Fitting a minibinder to a bacterial kinase

A surface that mixes greasy patches with charged side chains poses a double problem: a binder must cover the hydrocarbon while leaving nearby charges either solvated or paired. The site considered here, on a serine/threonine protein kinase from Myxococcia, sets aromatic and aliphatic residues among arginines, lysines and acidic loops.

The target sequence, which may be one domain of the protein: MKKITATALALAALAIGCGPNFEMMPQPGFVEIEQEWDHYDYRAATPDGLVIAAREIEHDPKADASVWLKAIEGRLREGKGYALLERVEVKSADGVSGTQLRFGHDDDTTPFLYYLTVFVTDDYIVLVEAGGEKELMTKSAATVASAVSTFRVN

The starting 68-residue minibinder: MEFNESLFDESADGLSIEEKKKILKIVDEIIDMAGYVLPRRKKFGDKYYLIFKIEEDGKIKFEIVKVA

The two are predicted to dock like this:
Amino acid sequence: MKKITATALALAALAIGCGPNFEMMPQPGFVEIEQEWDHYDYRAATPDGLVIAAREIEHDPKADASVWLKAIEGRLREGKGYALLERVEVKSADGVSGTQLRFGHDDDTTPFLYYLTVFVTDDYIVLVEAGGEKELMTKSAATVASAVSTFRVN
Amino acid sequence: MEFNESLFDESADGLSIEEKKKILKIVDEIIDMAGYVLPRRKKFGDKYYLIFKIEEDGKIKFEIVKVA
Repeated sequence: MKKITATALALAALAIGCGPNFEMMPQPGFVEIEQEWDHYDYRAATPDGLVIAAREIEHDPKADASVWLKAIEGRLREGKGYALLERVEVKSADGVSGTQLRFGHDDDTTPFLYYLTVFVTDDYIVLVEAGGEKELMTKSAATVASAVSTFRVN
Repeated sequence: MEFNESLFDESADGLSIEEKKKILKIVDEIIDMAGYVLPRRKKFGDKYYLIFKIEEDGKIKFEIVKVA
């Protein structure tokens, strides 16, 4: 199963293997959000509104991680109006280098922080998202870092 | 969104124009979901959250999530 389209995915749902190739450890205090039509492979939130989400996509076409990161960063700024605050290098639990893009976004009511961690492997791109109100994200920095650090992506 | 060559530098020189367009299409799909990770929480009873999401067009979508 090298290539899946929406129609092929529906037909191949009976033939594909279990879930994504990444592994991670659910963190204390998070409640998993189950939605049948959700595009995330994992999504959970705390009672106070911190959200962690993850998904895996095929690495096709093949490209250096820098190509993907530049395109993602540019589109978030251009298309969504996110302000890039910081780029942080991270490691997965199995030692794969990744980049965490940290964005700020103000809406009409409260400022938000949005972190997108990108692990590019030979076959997959694993996207780990973390978000919430700025004050909550700031005080939860260790929790977010811990959650991201549990990901195994090979 | 429209194709924008300035999102690529020399690290992408080995990619065809069609491959670059495919990457940007995939990236656009990635960022379409960005609003779903930023819900606003409001407690709804003892066992539920009301999560507010800001969709791409700026509209707010409401979801109820049960606390297990």

The binder's helix lays I23, I26, V27 and I31 across the region of target W68, I72, R75 and L76, and its far end brings V37 to the target's strands. The binder's N-terminal loop runs along the target helix. All structures and binding outcomes here are computational estimates, and none has been measured. Each trial alters the baseline, the best design so far, and residues belong to the binder unless marked as the target's.

In trial 1, the L7→I + A12→M pair is predicted to compromise affinity for the target. In the baseline, L7 rests against target G74 and R75, and A12 against target V67. The variant cannot be placed reliably, so its contacts are unknown. Branching at position 7 or bulk at position 12 may disturb the fit of the loop.

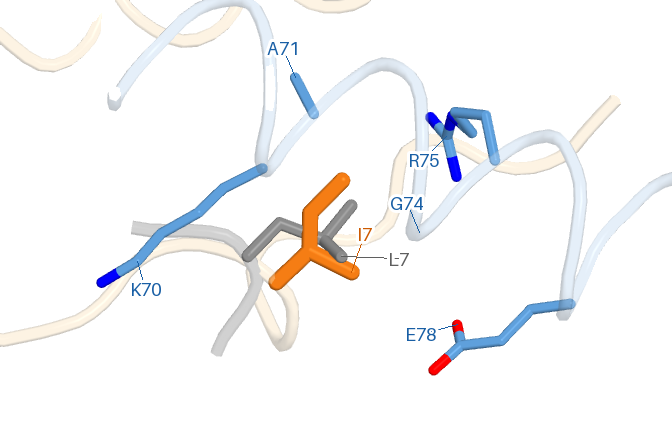
L7→I near target G74 and R75, with the old side chain gray, the new one orange and target residues blue. In every panel, a dashed line is a polar contact in that particular model; the discussion ignores those that don't recur across predictions.

After I30→V + I31→V in trial 2, the binder is expected to show parity in affinity with the baseline. Position 30 loses target I57 but keeps target L127 and its backbone hydrogen bond to target R55. Position 31 still covers target R75, L76 and K80. The smaller side chains apparently do much the same job, but ties are not carried forward.

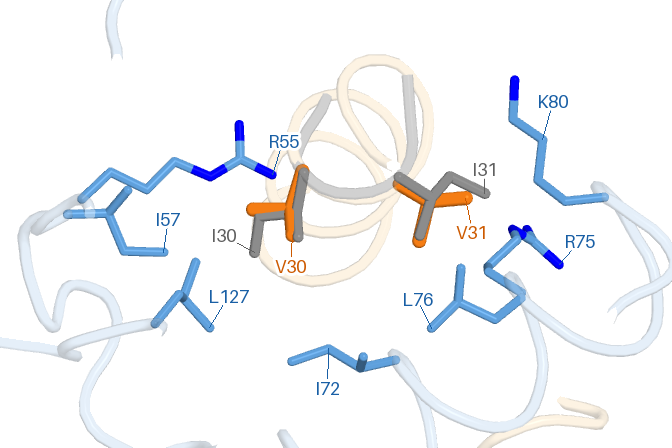
I30→V + I31→V among target R55, I57, L76 and L127.

In trial 3, grafting V37→I + E63→Y onto the baseline leaves its modelled grip about the same. I37 touches target V51, Y114 and E129 as valine does, though it loses target A130, and neither residue at position 63 makes a lasting contact. The extra carbon at position 37 finds no new partner, and the baseline stands.

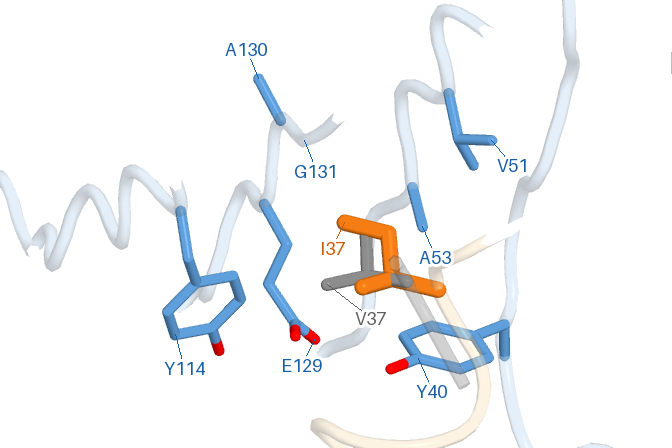
V37→I beside target V51, Y114 and E129.

The N4→D + I54→F substitutions of trial 4 greatly boost predicted affinity. I54 has no stable partner, whereas F54 reaches target W37, and new contacts form between F52 and target V51 and between V67 and target P47. N4 only grazes target R75 and E78, and D4 puts a negative charge near that glutamate, which should be unfavorable. Better packing of the binder's strands is therefore the likelier explanation, although neither change is tested alone. Both enter the baseline.

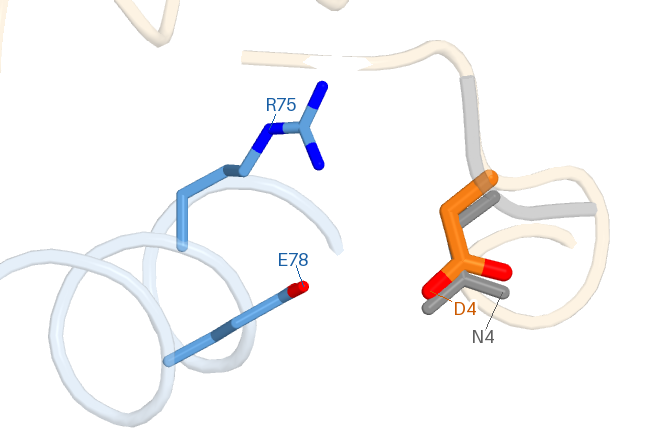
N4→D near target R75 and E78.

After L7→I + V67→M in trial 5, the binder shows a large computed loss in affinity relative to this new baseline. I7 retains target G74 and R75 and adds target A71, but M67 gives up the valine's contact with target P47. R41 also loses target P47 and D48, and P39 leaves target V51. Release of that target loop may explain the loss, though I7 could share the blame.

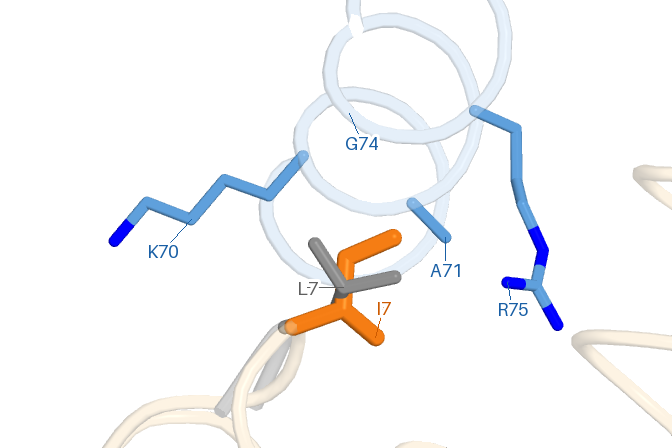
L7→I against target A71, G74 and R75.

Grafting on Y36→F + F52→V in trial 6 leaves the predicted grip essentially unchanged. Y36 lies against target W37 and Y40, and F52 against target I33 and V51, while their replacements merely brush the surface. A new salt bridge from D32 to target K80 may compensate, or these aromatic contacts may contribute little. Neither substitution is kept.

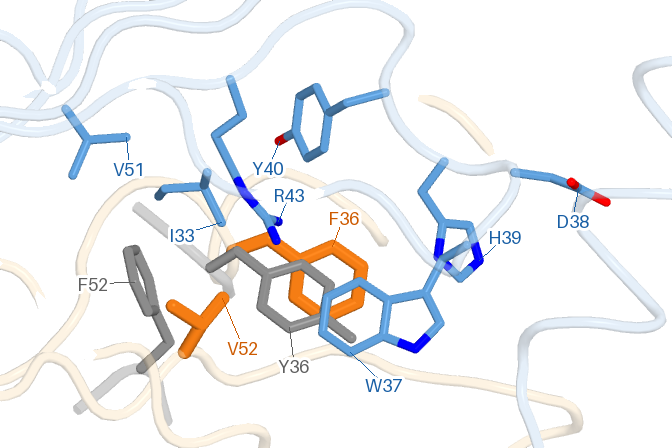
Y36→F + F52→V near target I33, W37, Y40 and V51.

In trial 7, I23→F + D28→P compromises modelled affinity. F23 keeps target P61 and W68 and adds target A63 and V67. P28 touches target R75 without the aspartate's salt bridge, and M1 and E2 lose their hold around that arginine. Proline lacks the amide hydrogen a helix normally uses, so backbone strain is a plausible cause, as is crowding by the new ring.

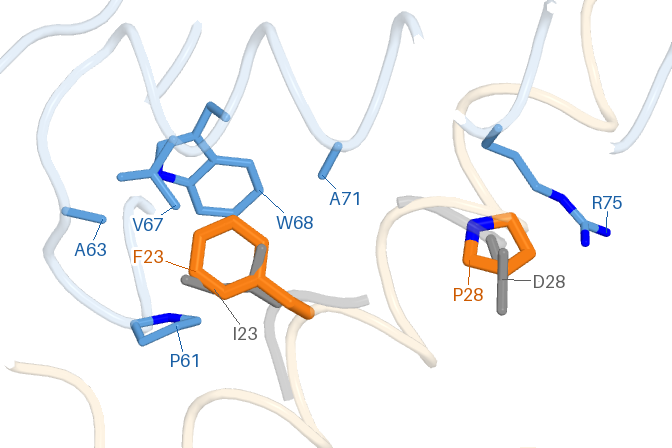
I23→F + D28→P beside target P61, W68 and R75.

After I26→A + E29→Y in trial 8, the binder is expected to lose affinity. A26 still reaches target W68, and Y29 trades a glancing contact with target R55 for packing against target H39. Meanwhile, the salt bridge from K22 to target D60 disappears. Alanine probably covers the tryptophan less well than isoleucine does, though the tyrosine's effect cannot be separated.

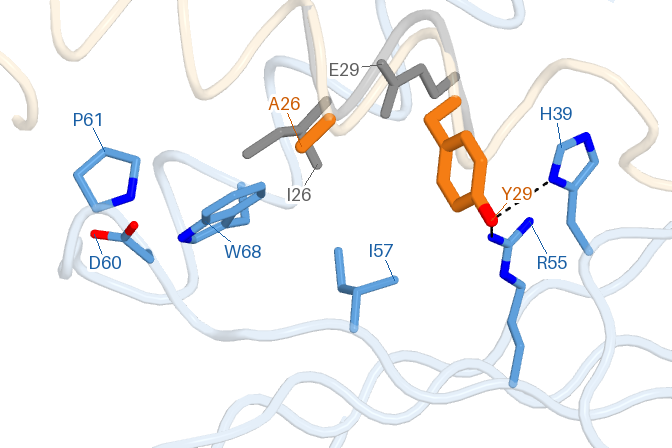
I26→A + E29→Y near target H39, R55 and W68.

In trial 9, adding D28→E + V67→Y to the baseline sharply loosens its predicted grip. E28 preserves the salt bridge to target R75, although M1 and E2 disengage. Y67, like methionine before it, fails to hold target P47. Both replacements of V67 accompany large losses, suggesting that a compact side chain suits this spot, but each comes with a second substitution.

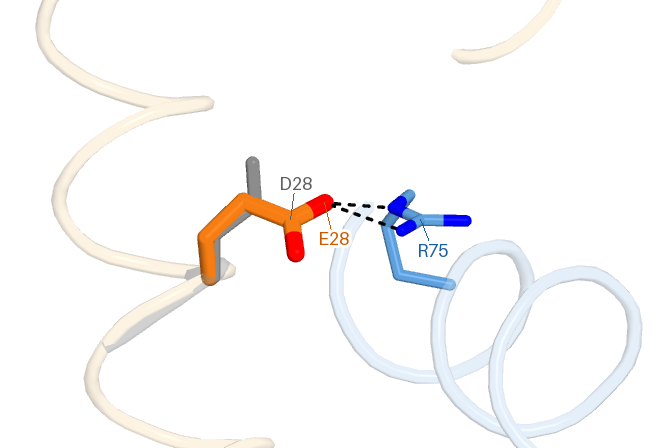
D28→E beside target R75.

The D28→F + L38→E pair in trial 10 is predicted to spare affinity. F28 lies against target R75 in place of the salt bridge. E38 keeps the leucine's contact with target F112 and adds hydrogen bonds to target Y82 and H105, which may offset the missing ion pair. M1 and E2 disengage here too, so their release alone is unlikely to explain the earlier losses. The baseline stays.

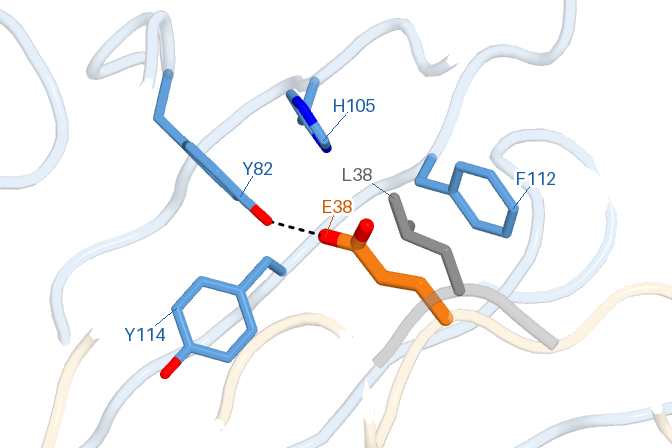
L38→E among target Y82, H105 and F112.

After I26→V + L50→I in trial 11, computed affinity falls below the baseline. V26 still meets target W68, while I50 only skims target A45, T46 and G49, where leucine sits against the glycine. Shortening position 26 again accompanies a loss, but branching close to the backbone at position 50 may also keep that side chain from the target loop.

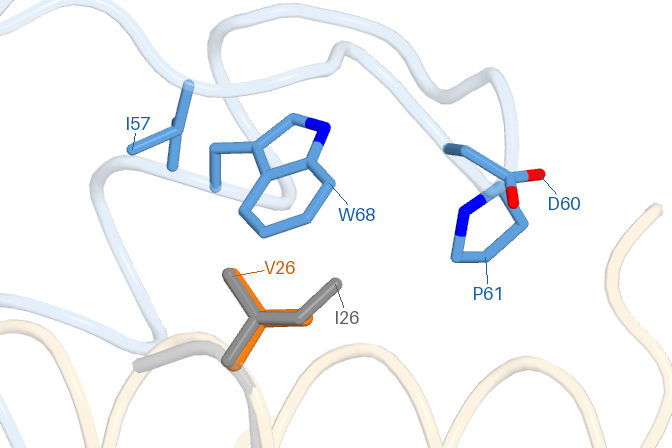
I26→V near target I57, P61 and W68.

Introducing L38→F + F54→L in trial 12 loosens the modelled grip. F38 extends its packing from target F112 to target Y114 and G131, yet L54 loses target W37. R41 also parts from target P47 and D48, and E63 from target R43. Broader contact at position 38 apparently does not make up for poorer seating of the strands.

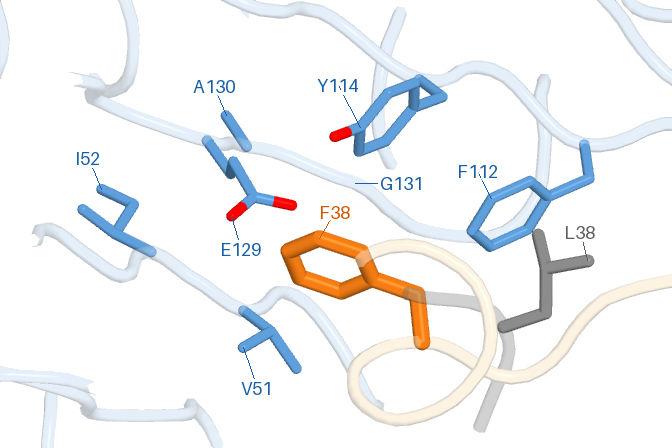
L38→F beside target F112, Y114 and G131.

In trial 13, L7→K + S11→N severely compromises predicted affinity. K7 exchanges packing against target G74 and R75 for a salt bridge to target E78, and N11 hydrogen-bonds to target S66, which the baseline's serine scarcely touches. The binder shifts, and M1 and E2 detach. Exposed polar pairs compete with water, so they may be poor payment for the leucine's nonpolar contact.

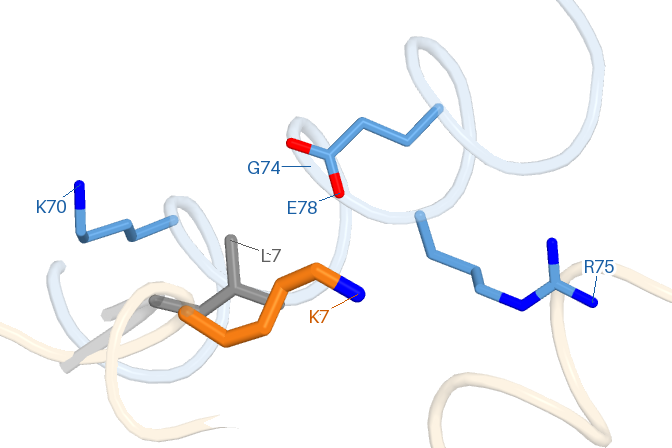
L7→K near target G74, R75 and E78.

After M1→D + D32→W in trial 14, the binder is expected to show a loss in affinity. M1 rests on target R75 and G79, and D32 lies just within reach of target K80, but neither replacement finds a steady partner. The binder shifts, and P39 and R41 lose contacts. Removing either the methionine's packing or an acid near the lysine could be responsible.

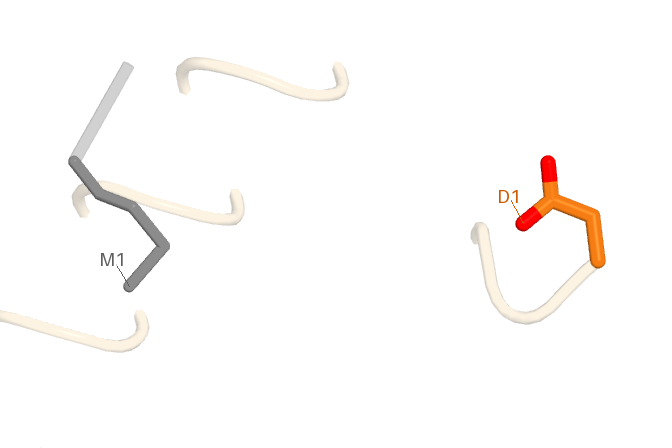
M1→D, with the old binder laid onto the new pose and no target residue close enough to draw.

In trial 15, grafting R40→K + L50→Y onto the baseline improves its predicted grip. Where leucine touches target G49, Y50 covers target A45, P47 and G49 and hydrogen-bonds to the backbone of target T46, P47 and G49. Tyrosine seems suited to this loop because it offers both a broad ring and a hydroxyl. K40 trades the arginine's hydrogen bonds to target T109 and T110 for a salt bridge to target D107 and packing against target T110 and F112. F54 loses target W37, so that contact appears dispensable here. Both substitutions join the baseline.

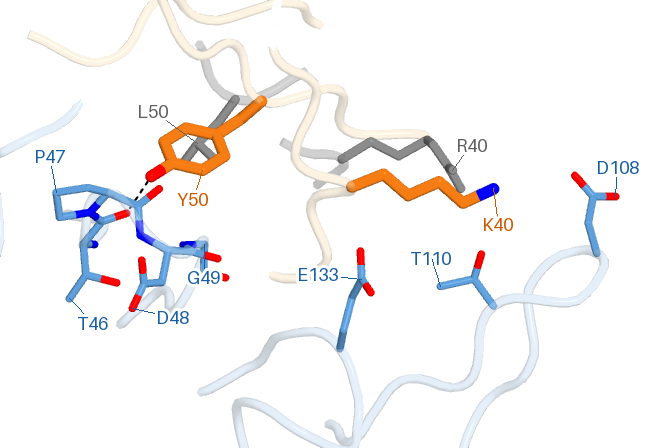
R40→K + L50→Y near target T46, P47, G49 and T110.

The K40→R + I60→E pair in trial 16 spares computed affinity. R40 keeps the lysine's contacts with target D107 and F112 and adds a salt bridge to target D108, while position 60 has no steady contact in either form. Since restoring arginine has no evident cost, Y50 probably accounts for the preceding gain. The baseline keeps K40 and I60.

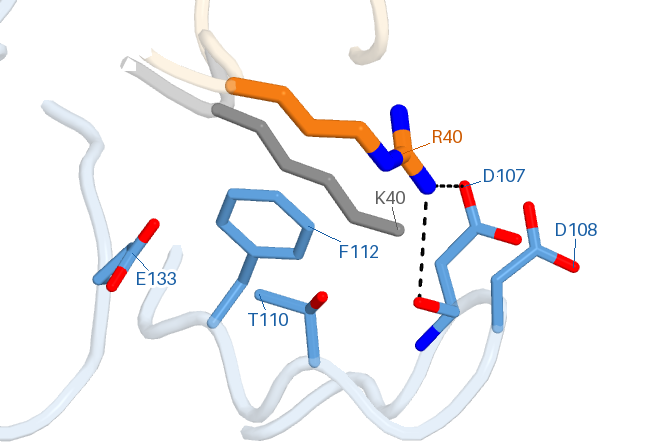
K40→R beside target D107, D108 and F112.

After K40→R + K59→E in trial 17, the binder is predicted to match the baseline in affinity. Arginine, like lysine, pairs with target D107 and lies against target F112, and position 59 has no lasting partner with either charge. Either basic residue seems to serve at position 40, and the baseline is retained.

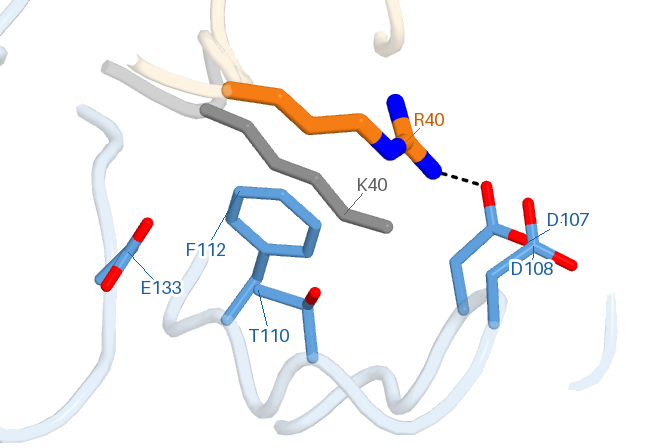
K40→R near target D107, T110 and F112.

The best design is therefore that of trial 15, carrying N4→D + R40→K + L50→Y + I54→F. Its interface is modelled with confidence, and its predicted binding is far better than that of the starting design.

Its sequence: MEFDESLFDESADGLSIEEKKKILKIVDEIIDMAGYVLPKRKKFGDKYYYIFKFEEDGKIKFEIVKVA

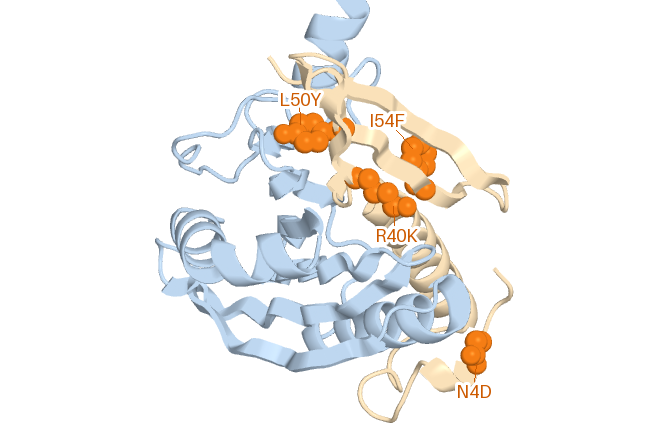
The final complex, with the target pale blue, the binder pale orange and side chains that differ from the start as orange spheres.

Against this target, the predictions favor a nonpolar helical face, with I23, I26, V27 and I31 covering the region around target W68 and R75, and V37 and L38 meeting the target's strands. K22, D28 and D32 border that face with complementary charges, although the D28 salt bridge can be lost when E38 is introduced alongside. Valine is tolerated at positions 30 and 31. The predicted gains come with aromatic residues on the binder's strands: phenylalanine at 54 and, more clearly, tyrosine at 50 against the loop around target P47. The models also favor a compact valine at 67, leucine at 7, and lysine or arginine at 40 facing target D107.

The predictions disfavor shrinking I26, enlarging V67, replacing L7, putting proline in the helix, and trading nonpolar contacts in the N-terminal loop for charges. Each of these cautions rests on paired substitutions. Together they suggest that a new contact is most useful when the helix and strands both stay seated on the target.